# Substitutions in a nanobody directed at a fungal ACB domain

A helix-borne tyrosine, approached by phenylalanines from both CDR1 and CDR2 of the starting nanobody, marks the site examined here. The target is an ACB domain-containing protein from leotiomyceta, and the mostly helical site mixes tyrosines and leucines with lysines. Every structure and binding effect described is computed, not measured.

Target sequence: MVAQSAEFTKATEESKKLKSKPNNDQLLKLYALYKIGTGEDFSKATAPGMFDMTGKAKYNAWKAEVEKGTKPEDAQKEYVKFVEELKSSLGFNA

Starting nanobody: QVQLVESGGGLVQVGGSLRLSCVVSGSIAIFADYGWYRQAPGKRREMVADISFLDTTIYAGSVKGRFTISRDNAKKTSYLQMNNVKPEDTGVYYCRLEDYQVYWGQGTQVTVSS

Backbone model:
Amino acid sequence: MVAQSAEFTKATEESKKLKSKPNNDQLLKLYALYKIGTGEDFSKATAPGMFDMTGKAKYNAWKAEVEKGTKPEDAQKEYVKFVEELKSSLGFNA
Amino acid sequence: QVQLVESGGGLVQVGGSLRLSCVVSGSIAIFADYGWYRQAPGKRREMVADISFLDTTIYAGSVKGRFTISRDNAKKTSYLQMNNVKPEDTGVYYCRLEDYQVYWGQGTQVTVSS
């Protein structure tokens, strides 16, 4: 298991308190960074069925981030940064 | 630990309405998917409705147009609005949550009476 920084843990909780819902691209970015940041192994991921459009979006977002070579620690930092951007743009209920 | 608790089940007359709730405790990702499944006596558990973290919904053909799945992320709650219920809707209804693991609730009984 990959150790999660305090900042990453805090960002995970803060992402649940946004005043507006992130759009689909923003949600997929959070999803991909989370999967890598927690150390999930993409080689064990199951490819979605042909007609599972949501599963395809999730799988492809995770795959693309893996292909960039993003490491767990960097994914956690990127997640934190992105949540701060979302708090600014979407509002935050402290 | 993540736990799912269903509520809102019970007796409902044919043609009536019922609203099921599934409250999630514990820490879950905002990209969690919610689902509702049901199981009638002697039958396999079947999907009823699913709502992804992208808010895309899928319904079983037998409930399309009558049931609506929704979610409230602030309350970590999923709802199943059951309208115009039929006898074949009778069964135990289970909440399903998937983030990177799958979680199930204990189920709530729905009984449709004439």

Numbering is sequential along each chain and follows no antibody scheme. The tyrosine in question is target Tyr31, met by binder Phe31 and Phe53. Each trial modifies the parent, meaning the best design so far, and its substitutions carry forward only if they improve on it. Substituted residues always belong to the binder.

## 1. Positions 28 and 31

Glutamine in place of Ile28, with histidine in place of Phe31, is predicted to be unfavorable. In the parent's CDR1, the Ile28 backbone hydrogen-bonds to target Lys16, while Phe31 rests against target Leu30, Tyr31 and Tyr34. The variant cannot be placed reliably, but polar histidine may suit this hydrophobic patch less well.

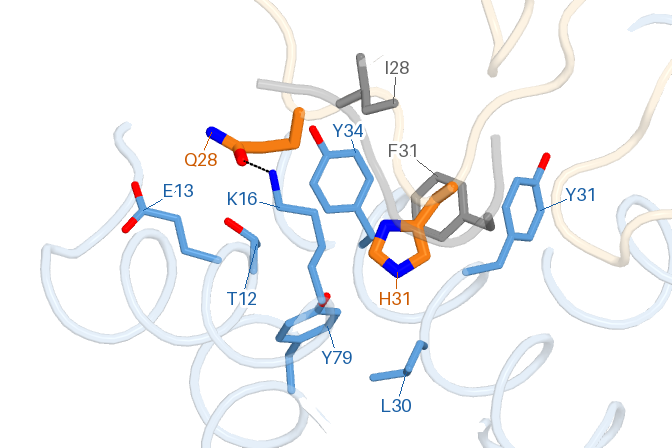
Histidine in place of Phe31 and glutamine in place of Ile28, with old side chains gray, new ones orange, and target residues including Lys16, Tyr31 and Tyr34 blue. These views use one predicted model apiece and draw its polar contacts as dashes; the text follows the consensus of the predictions, so the two can differ.

## 2. Positions 31 and 53

Per the model, isoleucine in place of Phe31 and tryptophan in place of Phe53 move binding downward from the parent. Phe53, in CDR2, ordinarily lies among target Leu27, Leu28, Tyr31 and Lys58. No dependable pose emerges, and either the lost ring or the enlarged one could be responsible.

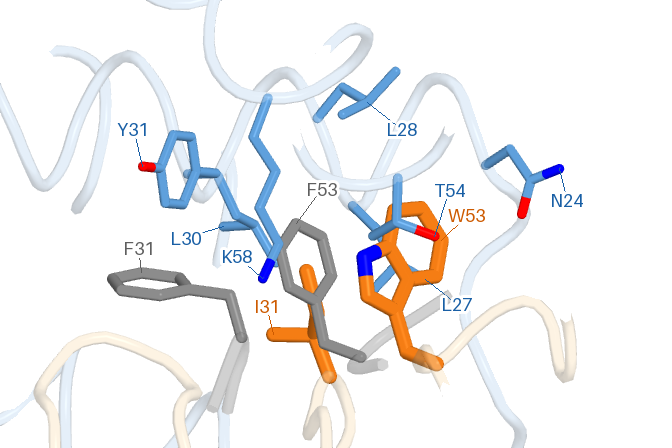
Tryptophan in place of Phe53 and isoleucine in place of Phe31, with target Leu27, Leu30, Tyr31 and Lys58.

## 3. Positions 56 and 58

With isoleucine in place of Thr56 and lysine in place of Ile58, predicted binding surpasses the parent's. In CDR2, position 56 trades a hydrogen bond to target Thr54 for hydrophobic contact with target Met53. Position 58, previously without a steady partner, now grazes the oppositely charged target Asp52. Either change may help, and both carry forward.

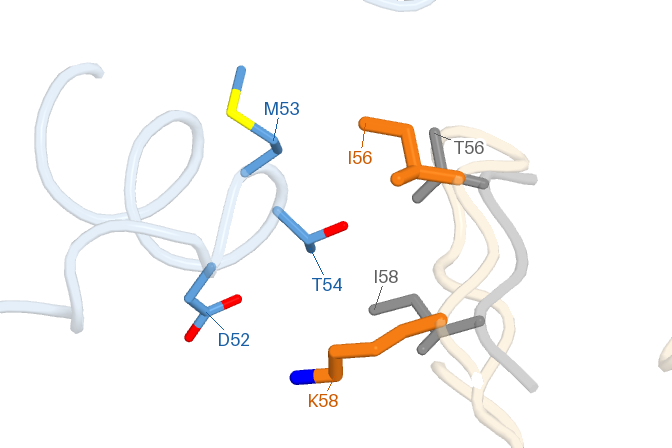
Isoleucine in place of Thr56 and lysine in place of Ile58, with target Asp52, Met53 and Thr54.

## 4. Positions 27 and 31

Asparagine in place of Ser27, with tryptophan in place of Phe31, is computed to be unfavorable. Asparagine keeps this CDR1 position's hydrogen bond to target Glu13, but the bond to target Lys16 becomes simple packing. Tryptophan retains target Tyr31 and Tyr34 and adds Leu30, while binder Phe53 gains target Thr54. Broader contact evidently need not mean a better design.

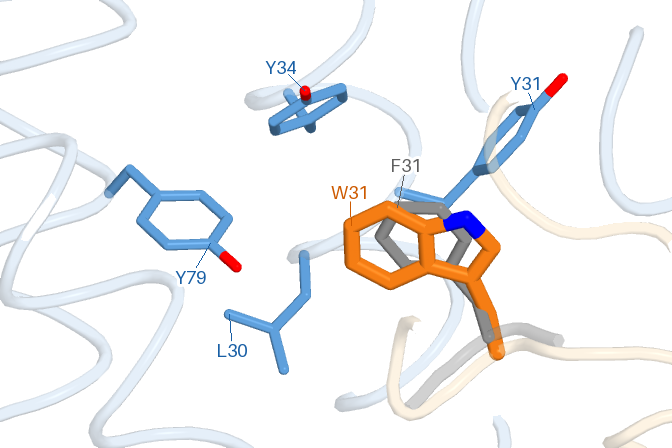
Tryptophan in place of Phe31, with target Leu30, Tyr31, Tyr34 and Tyr79.

## 5. Positions 31 and 54

Tyrosine in place of both Phe31 and Leu54 sends modelled binding sharply downward. In the parent, Phe31 meets target Tyr31 and Tyr34, and Leu54 of CDR2 sits against target Asn24, Leu28 and Thr54. The variant's placement is uncertain, so poor accommodation of the added bulk and hydroxyls is only an inference.

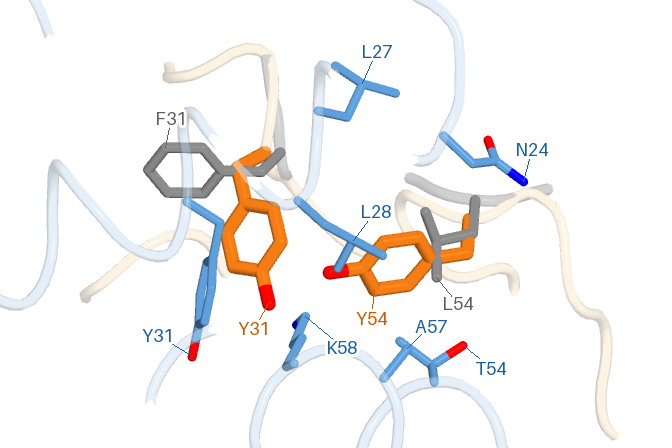
Tyrosine in place of Leu54 and Phe31, overlaid on the parent's pose, with target Asn24, Leu28, Tyr31 and Thr54.

## 6. Position 52

With lysine in place of Ser52, expected binding trails the parent's by a wide margin. This small CDR2 serine both touches and hydrogen-bonds to target Thr54. A long, charged chain probably cannot reproduce that close fit, although no trustworthy pose is available to confirm it.

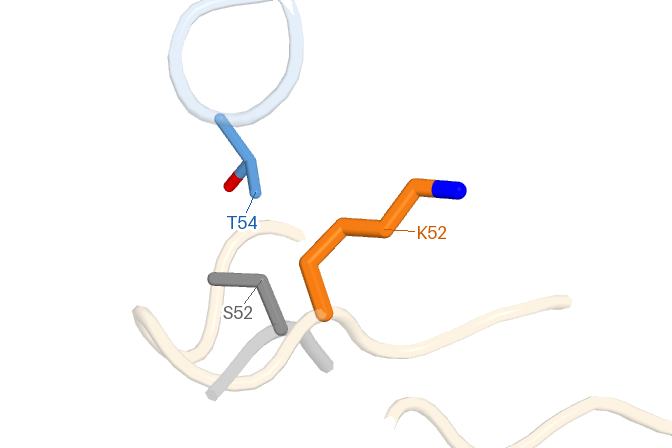
Lysine in place of Ser52, with target Thr54.

## 7. Positions 29 and 54

Tyrosine in place of Ala29, with tryptophan in place of Leu54, is predicted to be strongly unfavorable. Ala29, in CDR1, only brushes target Lys16, whereas Leu54 engages target Asn24, Leu28 and Thr54. Both replacements are much larger and may crowd the interface, but the variant's orientation is unresolved.

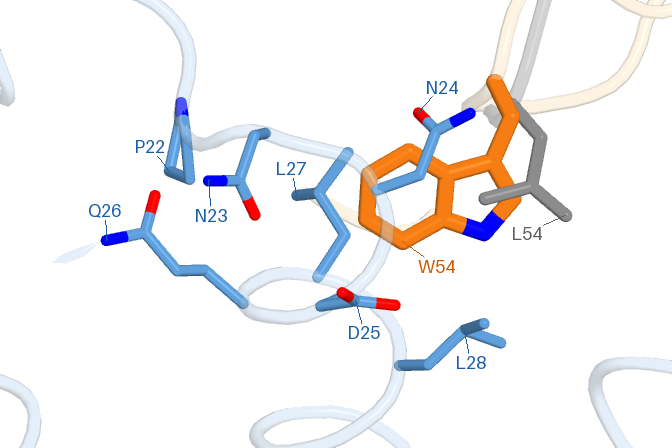
Tryptophan in place of Leu54, overlaid on the parent's pose, with target Asn24, Leu27 and Leu28.

## 8. Position 53

Per the model, tyrosine in place of Phe53 moves binding far downward. The parent's ring contacts target Leu27, Leu28, Tyr31 and Lys58, and its backbone hydrogen-bonds to target Lys21. The variant has no reliable pose. Since only a hydroxyl is added, this largely nonpolar recess seems to lack room or a partner for it.

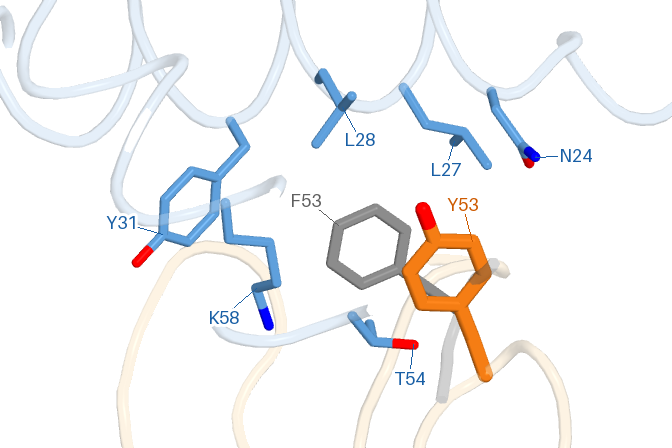
Tyrosine in place of Phe53, with target Leu27, Leu28, Tyr31 and Lys58.

## 9. Position 100

With glutamate in place of Tyr100, computed binding surpasses the parent's. The CDR3 tyrosine lies against target Tyr34 and Glu40 and hydrogen-bonds to the latter. Glutamate instead bonds to target Tyr34, whose hydroxyl is a plausible donor for a carboxylate. Binder Leu54 also gains a backbone hydrogen bond to target Asn24 and contact with target Leu27, while binder Phe53 loses target Leu28. Glu100 is retained.

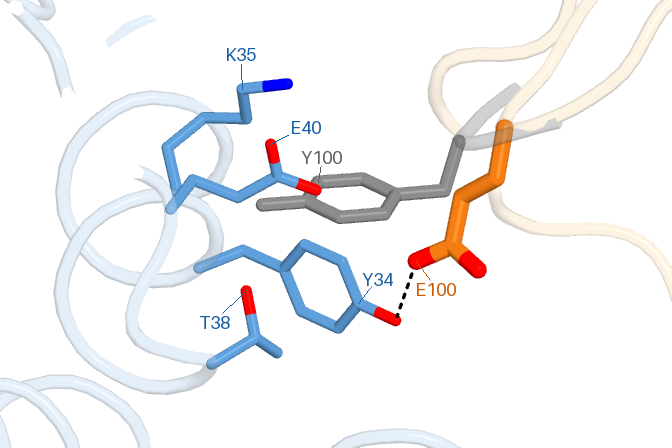
Glutamate in place of Tyr100, with target Tyr34, Lys35, Thr38 and Glu40.

## 10. Positions 31 and 54

Valine in place of Phe31, with serine in place of Leu54, is expected to be highly unfavorable. Phe31 covers target Leu30, Tyr31 and Tyr34, and Leu54 covers target Asn24, Leu27, Leu28 and Thr54. Smaller side chains presumably leave these surfaces underfilled, though the variant's own contacts cannot be assigned.

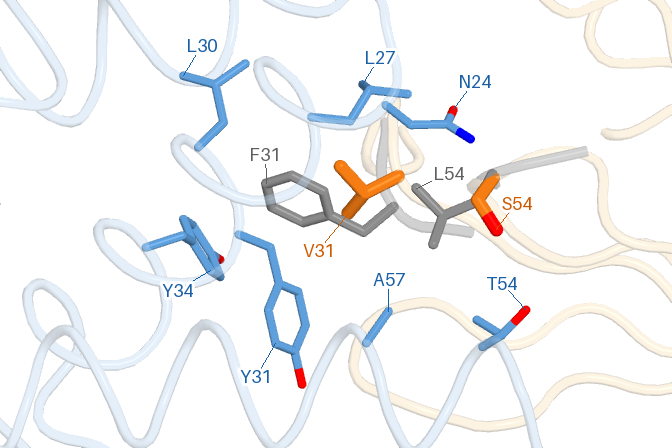
Serine in place of Leu54 and valine in place of Phe31, overlaid on the parent's pose, with target Asn24, Leu27, Tyr31 and Tyr34.

## 11. Positions 27 and 56

Glutamine in place of Ser27 and leucine in place of Ile56 move modelled binding steeply downward. Glutamine leans on target Lys16, where serine only skims Glu13 and Lys16, and leucine preserves contact with target Met53. The cost may lie elsewhere: binder Phe31 loses target Leu30, and binder Leu54 loses target Thr54 and its backbone bond to target Asn24.

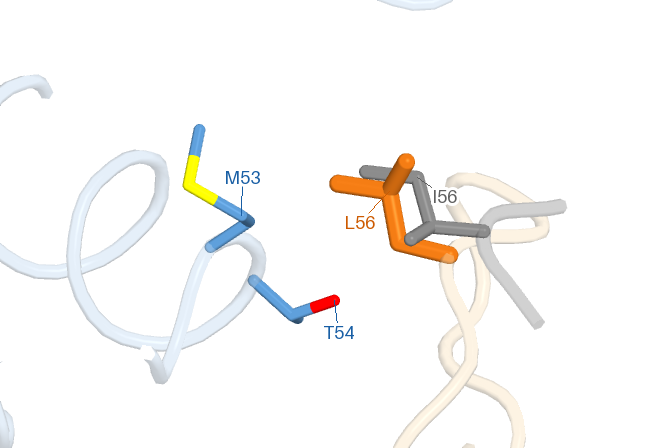
Leucine in place of Ile56, with target Met53 and Thr54.

## 12. Positions 29 and 52

With aspartate in place of Ala29 and arginine in place of Ser52, predicted binding falls far behind the parent's. Ala29 scarcely reaches target Lys16, while Ser52 hydrogen-bonds to target Thr54. The new complex is poorly defined. Arginine may share lysine's difficulty at position 52, but the aspartate could also contribute.

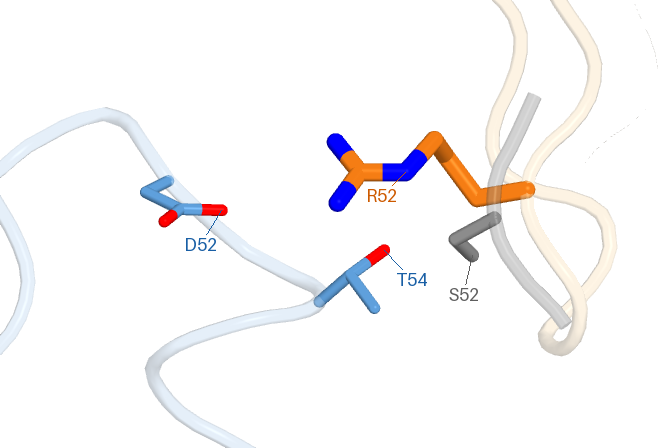
Arginine in place of Ser52, with target Asp52 and Thr54.

## 13. Position 31

Leucine in place of Phe31 is computed to be strongly unfavorable. Without the ring that meets target Leu30, Tyr31 and Tyr34, no convincing pose appears. Because leucine is also hydrophobic, the result suggests that this patch prefers phenylalanine's flat aromatic shape.

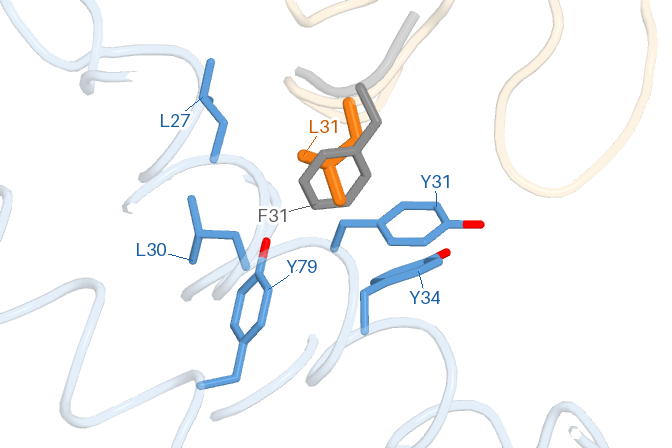
Leucine in place of Phe31, with target Leu30, Tyr31 and Tyr34.

## 14. Position 53

Per the model, tryptophan in place of Phe53 lowers binding greatly. It keeps the backbone bond to target Lys21 and contact with target Leu27 and Lys58, exchanging target Thr54 for Leu28 and Tyr31. Neighboring binder Leu54 loses target Leu27. Crowding is possible, but the contacts hardly explain so large a decline.

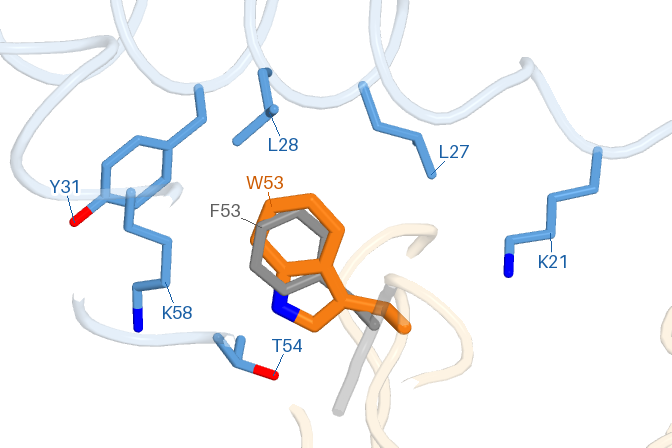
Tryptophan in place of Phe53, with target Lys21, Leu27, Tyr31 and Lys58.

## 15. Positions 27 and 53

With threonine in place of Ser27 and isoleucine in place of Phe53, expected binding lags far behind the parent's. Position 27 remains only marginally in touch with target Glu13 and Lys16. Isoleucine keeps target Lys21 and Lys58 but gives up Leu27 and Thr54, and binder Leu54 loses its backbone bond to target Asn24. The missing ring is a plausible cause, though this trial does not isolate it.

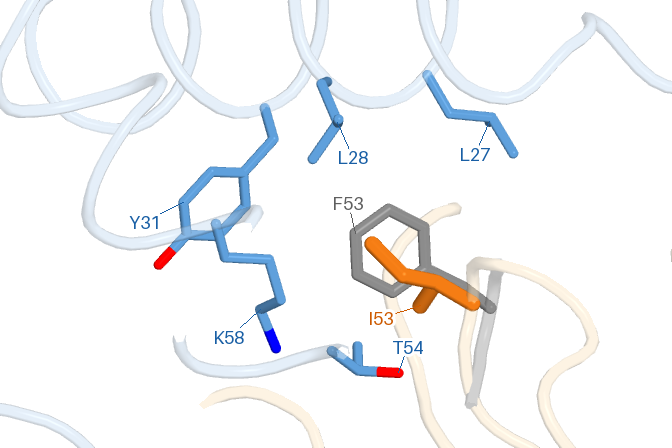
Isoleucine in place of Phe53, with target Leu27, Thr54 and Lys58.

## 16. Positions 33 and 52

Glycine in place of Asp33, with asparagine in place of Ser52, is predicted to be highly unfavorable. Position 33, in CDR1, has no steady partner in parent or variant. Asparagine bonds to the backbone of target Thr54 without serine's packing, while binder Leu54 and Ile56 lose target Thr54 and Met53, respectively. Asparagine may displace CDR2, or glycine may loosen CDR1.

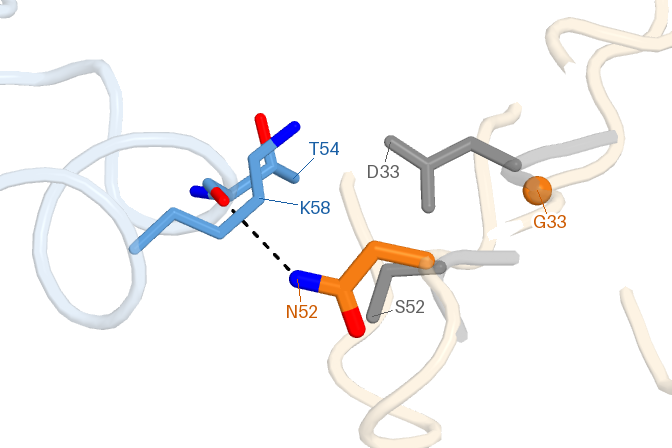
Asparagine in place of Ser52 and glycine in place of Asp33, with target Thr54 and Lys58.

## 17. Positions 29 and 34

Threonine in place of Ala29 and valine in place of the binder's own Tyr34 move modelled binding sharply upward. Position 29 exchanges a glancing touch on target Lys16 for packing against target Tyr34, and binder Ile28 regains its backbone bond to target Lys16. Binder position 34 makes no steady target contact before or after, but might influence the shape of CDR1. The contributions cannot be separated, and both substitutions carry forward.

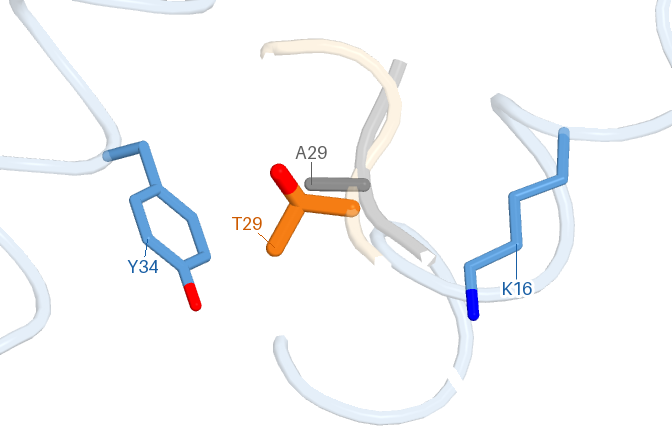
Threonine in place of Ala29, with target Lys16 and Tyr34.

## 18. Position 53

With isoleucine in place of Phe53, now alone, computed binding trails the parent's greatly. Contacts with target Leu27, Tyr31 and Thr54 vanish, leaving Lys58 and the backbone bond to Lys21. Binder Leu54 loses target Leu27 and its bond to target Asn24. A new backbone bond from binder Phe31 to target Lys58 apparently cannot compensate.

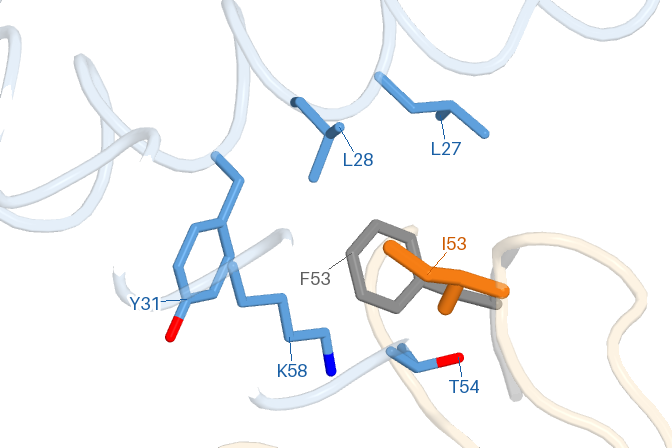
Isoleucine in place of Phe53, with target Leu27, Tyr31, Thr54 and Lys58.

## 19. Positions 30 and 53

Asparagine in place of Ile30, with leucine in place of Phe53, is predicted to be strongly unfavorable. In CDR1, Ile30 rests on target Ser15 and Lys16; asparagine keeps the latter and hydrogen-bonds to the former. Leucine retains target Leu27 and Lys58 but loses Tyr31, Thr54 and the Lys21 bond. Binder Leu54 again loses target Leu27 and the Asn24 bond, suggesting that CDR2 losses outweigh any polar gain.

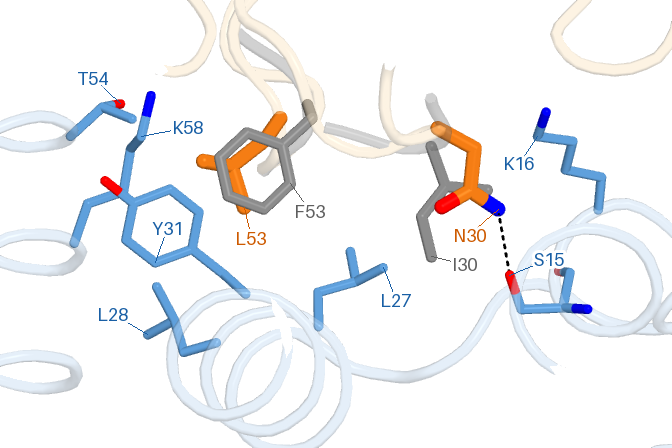
Leucine in place of Phe53 and asparagine in place of Ile30, with target Ser15, Lys16, Leu27 and Lys58.

## The resulting design and the target's preferences

The best design is that of trial 17, carrying Thr29, Val34, Ile56, Lys58 and Glu100. Its predicted binding is far better than the starting nanobody's, and its interface is modelled with confidence.

Final nanobody: QVQLVESGGGLVQVGGSLRLSCVVSGSITIFADVGWYRQAPGKRREMVADISFLDITKYAGSVKGRFTISRDNAKKTSYLQMNNVKPEDTGVYYCRLEDEQVYWGQGTQVTVSS

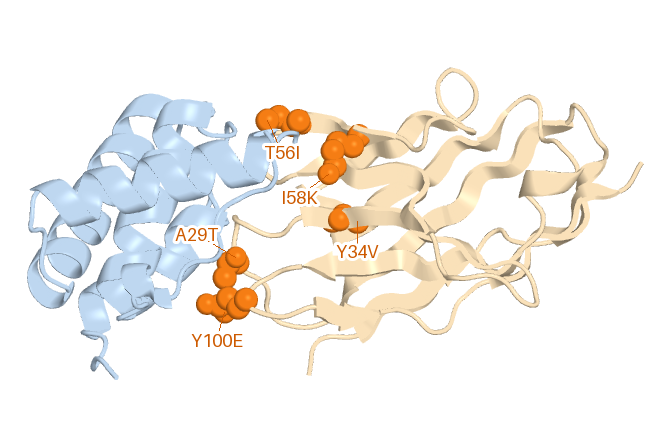
The final complex, with the target pale blue, the binder pale orange and side chains differing from the start as orange spheres.

The predictions favor an interface built on binder Phe31, against target Leu30, Tyr31 and Tyr34, and binder Phe53, against target Leu27, Tyr31, Thr54 and Lys58. Leucine at position 31, and tyrosine, tryptophan or isoleucine at position 53, each fare far worse alone. Binder Ser52 supplies a small hydrogen-bonding partner for target Thr54. Binder Leu54 also appears worth keeping, although it is only ever changed alongside another position.

Around this core, the best design holds target Lys16 through binder Ser27 and the Ile28 backbone, and target Lys21 through the Phe53 backbone and a salt bridge from binder Asp55. The predicted gains come from the margins: Glu100 bonding to target Tyr34, Thr29 beside that same tyrosine (introduced with Val34), and Ile56 on target Met53 (introduced with Lys58). The predictions thus favor refining these edges, while avoiding longer side chains at binder position 52 and any change in the size or polarity of the central phenylalanines.